# A nanobody against a GNAT acetyltransferase domain

We start with a nanobody that sets all three CDRs and part of its framework against a GNAT acetyltransferase domain-containing protein from Bacillales.

Target: MQYYKLQAEELKELGYLNNEVVFGIDQFIGNPNLFNKGYGTIMVCKFIELIINITDAEIIIVDPEFSNERAIRCYEKCGFTKVKTINNESALLMEFINTEI

Starting nanobody: QVQLQESGGGLVAAGGSLRLSCAASGNIDSIFSAGWYRQAPGKERELVASITSRGNTYYADSVKGRFTISRDNAKNTVYLAMASLKPEDTAVYYCAARPARRRKPVYLDKDRILYWGQGTQVTVSS

Folding the sequences together gives this model.
């Protein structure tokens, strides 16, 4: 998994405030078979903790395919909530809000 | 359901001051982040000031040093203190905010990340 900080244009496009510190996770690197055995949940939760500990992230987002129920449930178990569909309704924007600030 | 209500707008002479308030109500524990936008006639809505969950602030170049955003989480209220007002500051000012406790995954055709108030008019006479 890799992570990246959203730029101002991406924040505006998605409807976030201009100076919110939002990080995305690149899920294309993940192994889908690990999600089926519950290892994906553990890895995702640990990766979120890493991002929060090493960055100033306020919000972390993911955008699984809308039909990918296992990934969505995995993210929900890690504290993500559904926000809206994006990319012509092919993906689901989900977010984790860092409340430890 | 969260509702935002702005107040404190009005008519003021150039050089004067105003303080806008934005009270949040409904299913909300606290304000996570908030901002003030403004829209003058014939212009696009622009972000004027914002405050994040960590307390970091942003100000548009046109208002730096004159405007201050703040919040009172005990009252679920966001403020915009406006000083040294100019005629160019004349606009409808809108509050936008994200609540801390509002997590509902069941209504996906609501694509709202921020809640918005109805706006309050600020008019600065020369």
């Amino acid at each position: 998994m890799q992570y990246y900080k959203l730029q101002a244009e991406e924040l505006k496009e998605l409807g976030y405030l201009n100076n919110e510190v939002v990080f995305g996770i690149d899920q294309f690197i993940g192994n889908p078979n690990l999600f089926n055995k519950g290892y994906g949940t553990i890895m995702v939760c640990k990766f979120i903790e890493l991002i929060i500990n090493i960055t100033d992230a306020e919000i972390i987002i993911v955008d699984p395919e809308f039909s990918n129920e296992r990934a969505i449930r995995c993210y929900e178990k890690c504290g993500f909530t559904k926000v809206k569909t994006i990319n012509n309704e092919s993906a689901l924007l989900m977010e984790f809000i860092n409340t430890e600030i | 359901q969260v509702q935002l209500q702005e107040s404190g707008g009005g008519l003021v002479a150039a050089g004067g001051s105003l303080r806008l308030s934005c009270a949040a109500s409904g299913n909300i524990d606290s304000i996570f982040s908030a901002g003030w936008y403004r829209q003058a006639p014939g212009k696009e809505r622009e972000l004027v000031a914002s405050i994040t969950s960590r307390g970091n602030t942003y100000y548009a170049d046109s208002v730096k040093g004159r405007f201050t955003i703040s919040r009172d989480n005990a009252k679920n209220t966001v403020y915009l203190a406006m000083a040294s007002l100019k005629p160019e500051d004349t606009a409808v000012y809108y509050c936008a905010a994200r609540p801390a406790r509002r997590r509902k995954p069941v209504y996906l055709d609501k694509d709202r990340i921020l809640y918005w108030g109805q706006g309050t008019q600020v008019t600065v006479s020369s």

Numbering runs sequentially along each chain, not by an antibody scheme. Every structure and outcome here comes from computation, and no affinity has been measured.

The nanobody's Y37, L47, S50, Y58 and L114 gather around the target's L17–N19 loop. In CDR1, S33 hydrogen-bonds to target E20, and F32 lies against target I59 and I97. In CDR2, T52, S53 and R54 hydrogen-bond to target E58. In CDR3, R98 forms a salt bridge with target E95, while L108 and I113 reach the target's K82 and V83, respectively.

We compare each mutant with the template, the best design so far. Mutations are always in the nanobody.

## Around target L17 and E58

We begin with F32->S in CDR1 and L114->I in CDR3. This mutant is predicted to bind more weakly, and the template stays. F32 covers target I59 and I97, and L114 rests on target L17. A small polar serine seems a poor substitute on a hydrophobic surface, but the mutant has no reliable pose, and we cannot separate the two mutations.

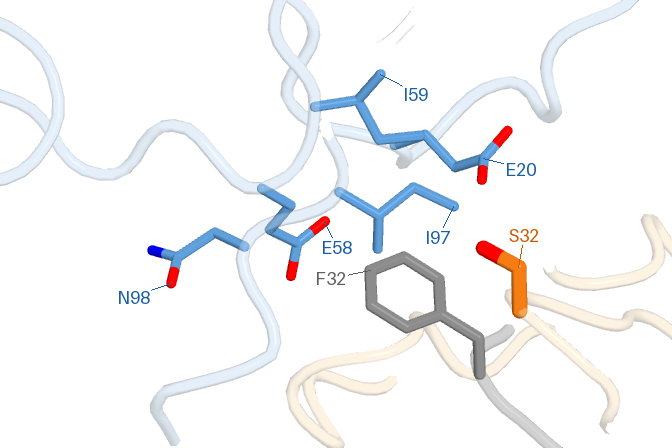
F32->S near target E20, E58, I59 and I97, with the old side chain gray, the new one orange and target residues blue. Dashes in these pictures mark polar contacts in a single prediction; a bond that most other predictions lack is treated as absent in the text.

Next come K110->Y and L114->Y, both in CDR3. The pair is predicted to bind more tightly and becomes the template. Where K110 makes no lasting contact, Y110 lies along the target strand at K82, V83 and K84. Y114 keeps the contact with target L17, adds Y16, and hydrogen-bonds to the L17 backbone and to E20. Either ring could be responsible.

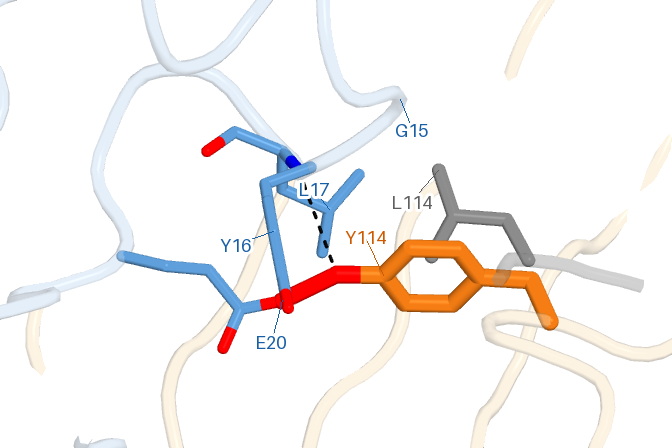
L114->Y beside target Y16, L17 and E20.

With S53->A in CDR2, the nanobody is predicted to bind much more tightly, so we carry the alanine forward. Serine hydrogen-bonds to target E58, whereas alanine only grazes E58 and I101. Elsewhere, nanobody R98 gains contact with target I97. Perhaps E58 already has enough partners, and the extra hydroxyl does not repay the cost of shedding its water.

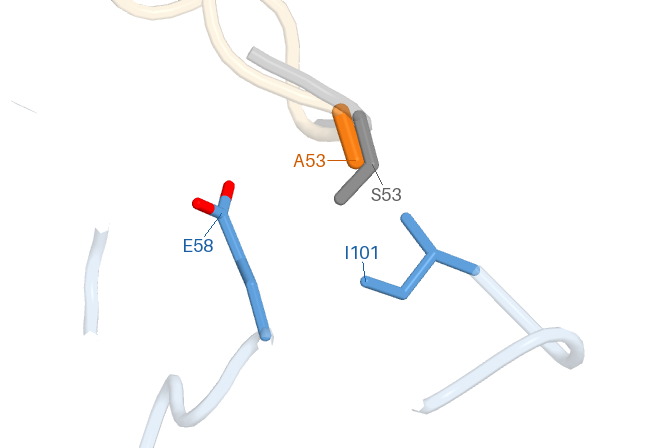
S53->A beside target E58 and I101.

Now we undo both tyrosines, with Y110->K and Y114->L. Predicted binding becomes much weaker, and we keep them. Y110 only brushes target V83 in this template, and lysine finds no stable partner. L114 retains target L17 but gives up Y16 and the hydrogen bonds. The tyrosines matter as a pair, though their shares are unresolved.

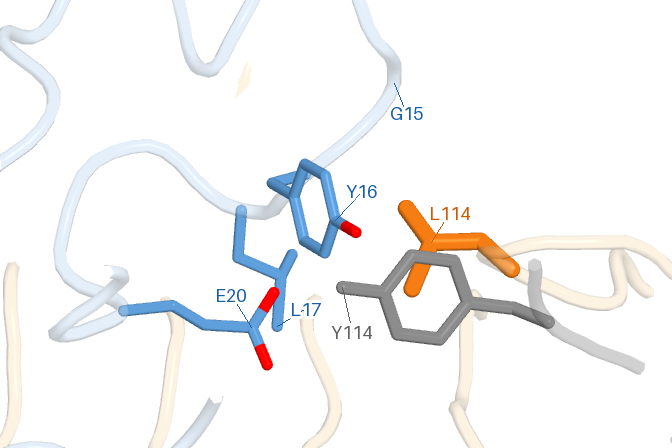
Y114->L beside target Y16, L17 and E20.

G35->R, in CDR1, is predicted to bind far more weakly. Glycine scarcely reaches target L17, while arginine presses against it. However, nanobody Y37 and L47 lose target L17 and N18, and S33 loses its hydrogen bond to E20. Despite new CDR2 contacts, the long side chain appears to crowd the target loop.

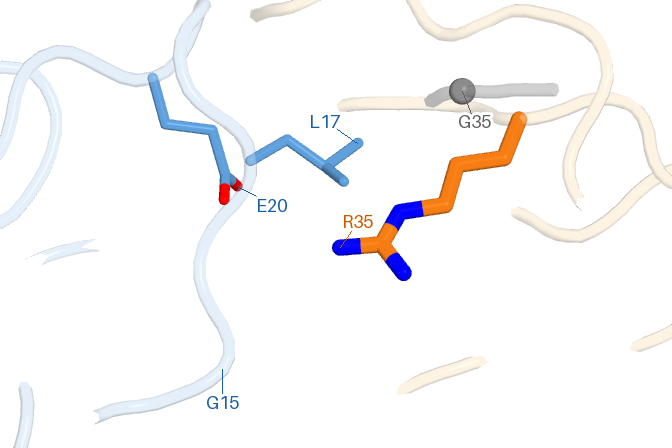
G35->R near target G15, L17 and E20.

One position earlier, A34->I also gives a much weaker predicted binder. The alanine is barely in contact with target L17, and the mutant cannot be placed with confidence. A branched side chain may not fit here, but we have no contacts to check that against.

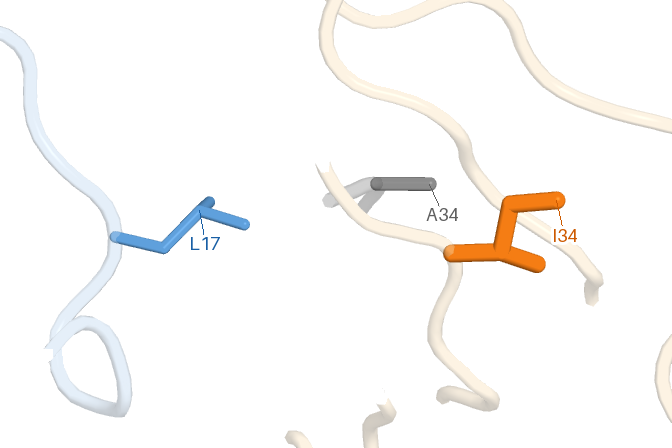
A34->I beside target L17.

## From target V83 to the N19 loop

Back in CDR3, Y107->I with I113->P is predicted to bind more weakly. Neither residue at 107 holds a target contact. I113 spans target G15, Y16 and V83, but proline keeps only V83. That shorter reach may explain the decline, even though nanobody R98 gains a salt bridge to target E20.

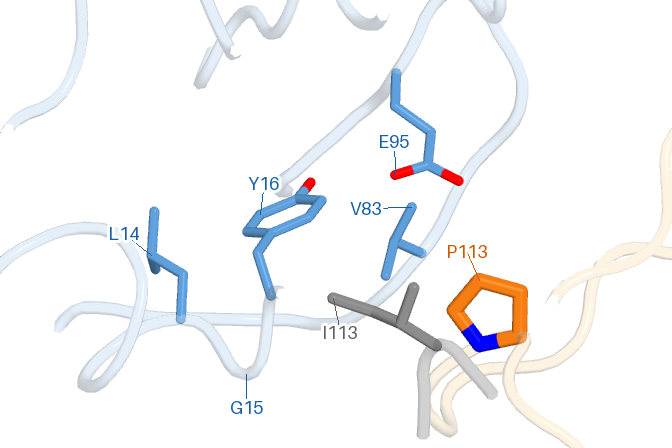
I113->P near target G15, Y16 and V83.

Combine Y58->P in CDR2 with Y114->F, and the model expects far weaker binding. Proline still touches target N18 and N19, but nanobody S50, T52 and N56 lose their interactions with N19, suggesting a distorted CDR2. F114 keeps target L17 and loses Y16 and the hydrogen bonds. Both mutations may contribute.

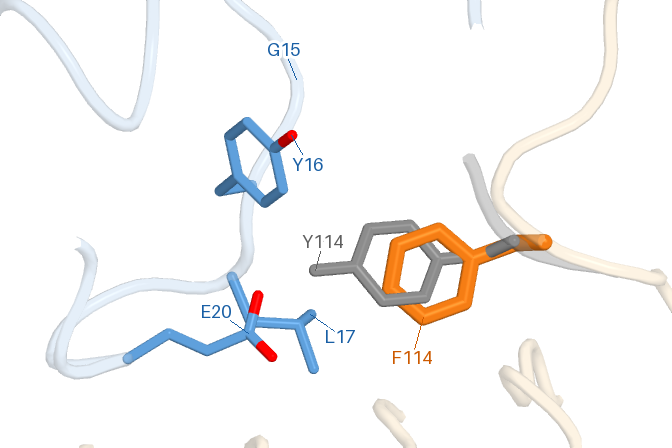
Y114->F beside target Y16, L17 and E20.

The CDR1 mutation S33->N is predicted to bind much more weakly. Serine hydrogen-bonds to target E20, and the mutant yields no trustworthy pose. Asparagine can also donate hydrogen bonds, so size or geometry is the likelier problem.

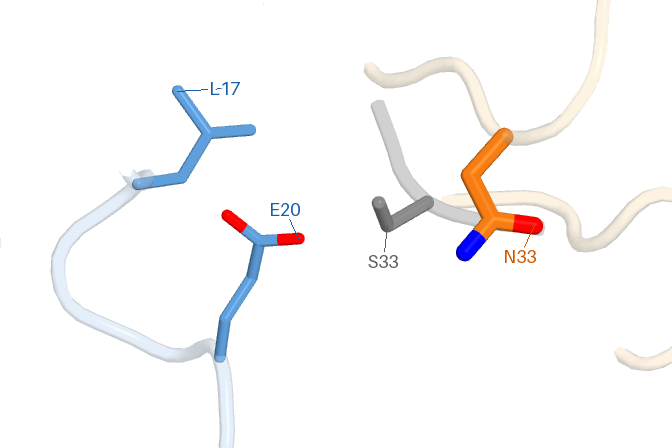
S33->N near target L17 and E20.

For G35->M, S50->N and T52->N together, predicted binding is again far weaker. M35 meets target L17. Across CDR2, N50 adds a hydrogen bond to target N18, and N52 adds one to the N19 backbone. Yet nanobody Y37, L47 and Y58 lose target L17, N18 and N19, respectively. The framework losses echo G35->R and point toward crowding, although no mutation is isolated.

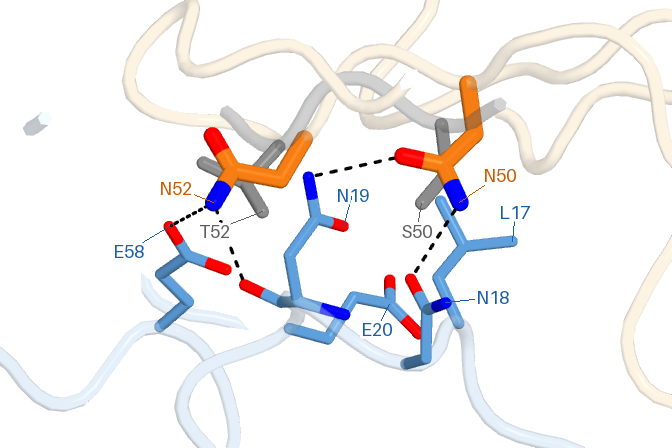
T52->N and S50->N near target L17, N18, N19, E20 and E58.

S50->G with R102->L in CDR3 is predicted to bind more weakly. Glycine gives up serine's packing on target L17 and its hydrogen bond to N19, and nanobody Y58 loses target N18. R102 merely skims target T81, and leucine makes no sustained contact. Position 50 is the more plausible cause, and the template is unchanged.

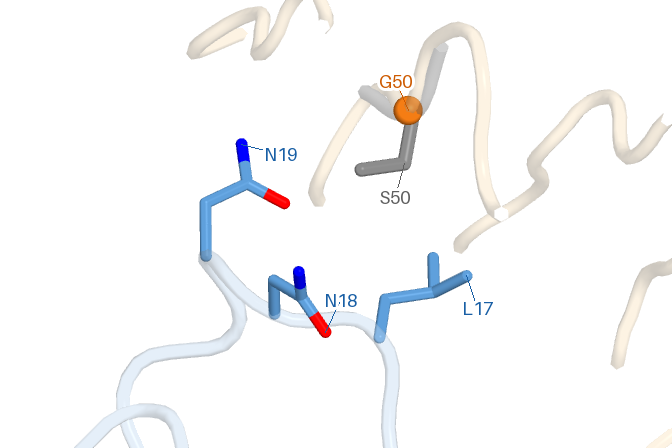
S50->G beside target L17, N18 and N19.

## The K82 strand and the E58 loop

D111->E, in CDR3, is predicted to bind about as tightly as the template, which stays. Aspartate lightly touches target V83, while the glutamate mutant forms a backbone-to-backbone hydrogen bond with target K82. The new bond brings no evident benefit by itself.

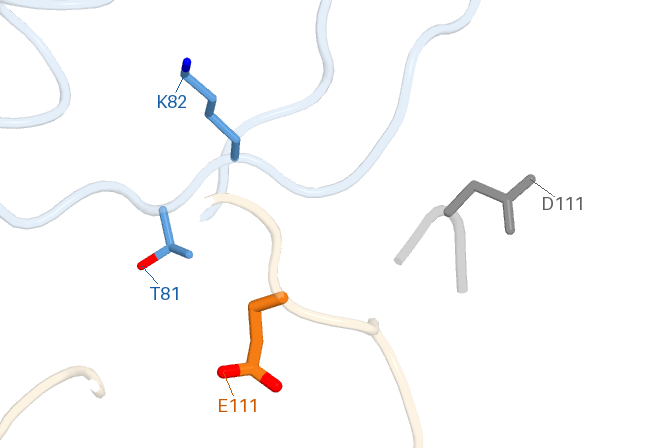
D111->E near target T81 and K82, with the old binder laid onto the new pose.

Now D111->E is joined by T57->I in CDR2 and I113->L. This mutant is predicted to bind more tightly, and all three mutations enter the template. The backbone bond to target K82 reappears. I57, like threonine, hardly touches target N19, and L113 covers the same target G15, Y16 and V83 as isoleucine. Nanobody R98 loses target I97. The contacts do not explain the gain, which presumably needs at least one of the two added mutations.

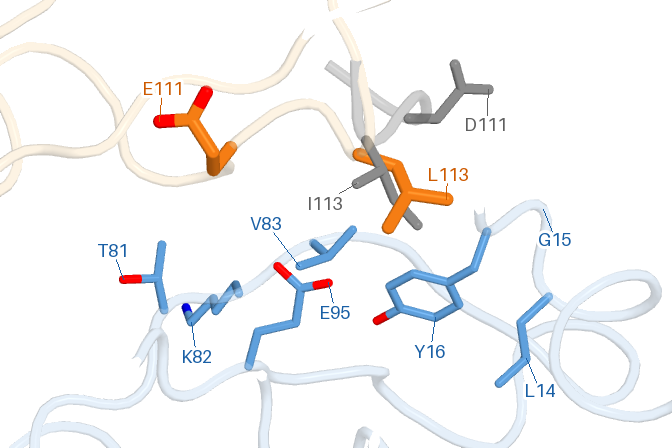
I113->L and D111->E near target G15, Y16, K82 and V83.

S33->N with R54->H in CDR2 is predicted to bind far more weakly. In the template, S33 bonds to target E20, while R54 bonds to the backbone of target D56 and A57 and lies against D56, E58 and I101. The mutant has no dependable pose. Since S33->N is already damaging alone, we learn little about histidine.

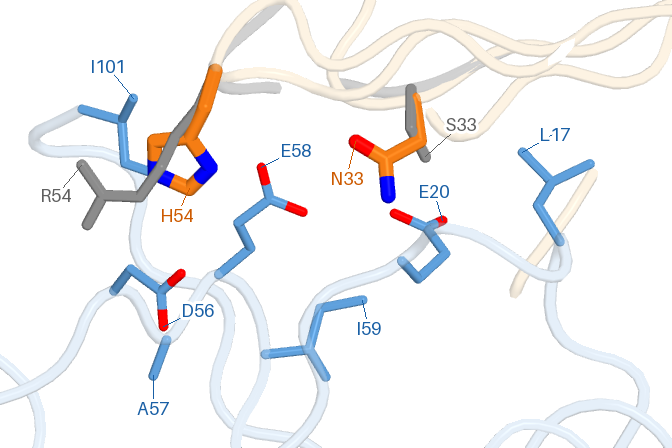
R54->H and S33->N near target E20, D56, A57 and E58, with the variant laid onto the earlier design's pose.

Pairing R54->G with L113->T also makes predicted binding much weaker. Glycine keeps the backbone hydrogen bond to target E58 but loses everything the arginine side chain provides in this acidic loop. T113 only grazes target V83 and E95, and neighboring nanobody Y114 loses target Y16 and its bond to the L17 backbone. Either mutation could account for the drop.

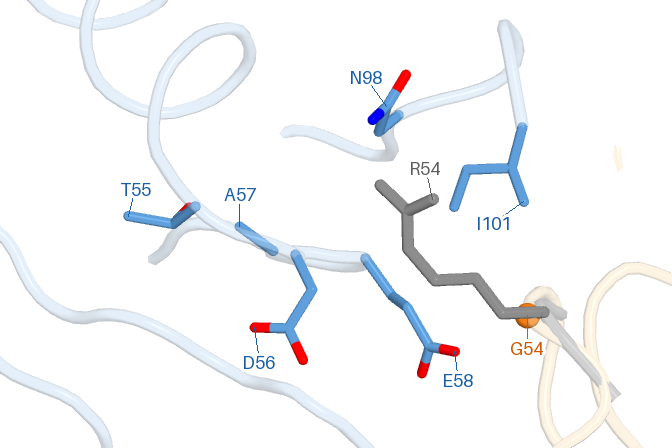
R54->G near target D56, A57, E58 and I101.

## Nanobody position 114

On its own, Y114->F is predicted to bind more weakly. Phenylalanine stays on target L17 but loses Y16 and the hydrogen bonds to the L17 backbone and E20. Small gains in CDR1 and CDR2 apparently do not compensate. A ring this large may need its hydroxyl to sit well here.

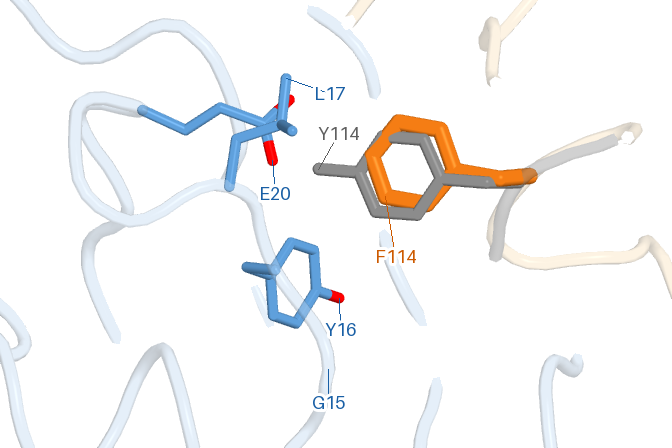
Y114->F near target G15, Y16, L17 and E20.

Y114->L leaves predicted binding about the same, and the template keeps tyrosine. Leucine loses the same interactions as phenylalanine, so those hydrogen bonds are not essential. Nanobody S33 and T52 now pack against target E20, and the smaller side chain may allow that adjustment. This hints that Y110 matters more in the earlier double reversal, though the template has since changed.

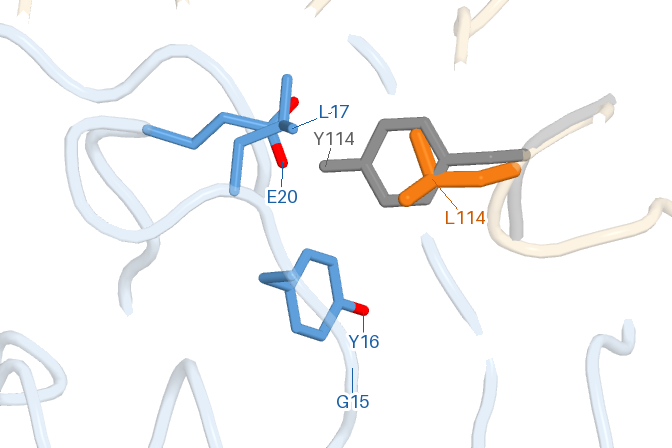
Y114->L near target G15, Y16, L17 and E20.

## The whole interface

The best design carries S53->A, T57->I, K110->Y, D111->E, I113->L and L114->Y. It has a confidently modelled interface and is predicted to bind much more tightly than the start.

Best design: QVQLQESGGGLVAAGGSLRLSCAASGNIDSIFSAGWYRQAPGKERELVASITARGNIYYADSVKGRFTISRDNAKNTVYLAMASLKPEDTAVYYCAARPARRRKPVYLDYERLYYWGQGTQVTVSS

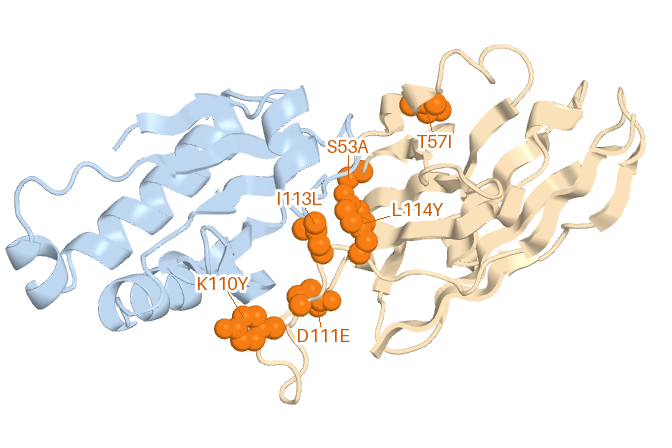
The final complex, with the target pale blue, the nanobody pale orange and side chains that differ from the start as orange spheres.

Around the target's L17–E20 loop, the predictions favor small nanobody residues: S33, A34, G35 and probably S50. These appear to leave room for Y37, L47 and Y58 to pack. At target E58, they favor alanine over serine at 53, between the hydrogen-bonding T52 and the long, positive R54. Nanobody F32 covers the hydrophobic target I59 and I97, and R98 pairs with target E95.

In CDR3, the predictions favor tyrosine at 110 along target K82–K84, a hydrophobic residue such as leucine at 113 spanning target Y16 and V83, and tyrosine or leucine at 114 against target L17. They disfavor larger side chains at 33–35 and phenylalanine at 114. On evidence from combined mutations only, they also caution against proline at 58 or 113 and against trimming F32, S50, R54 or L113.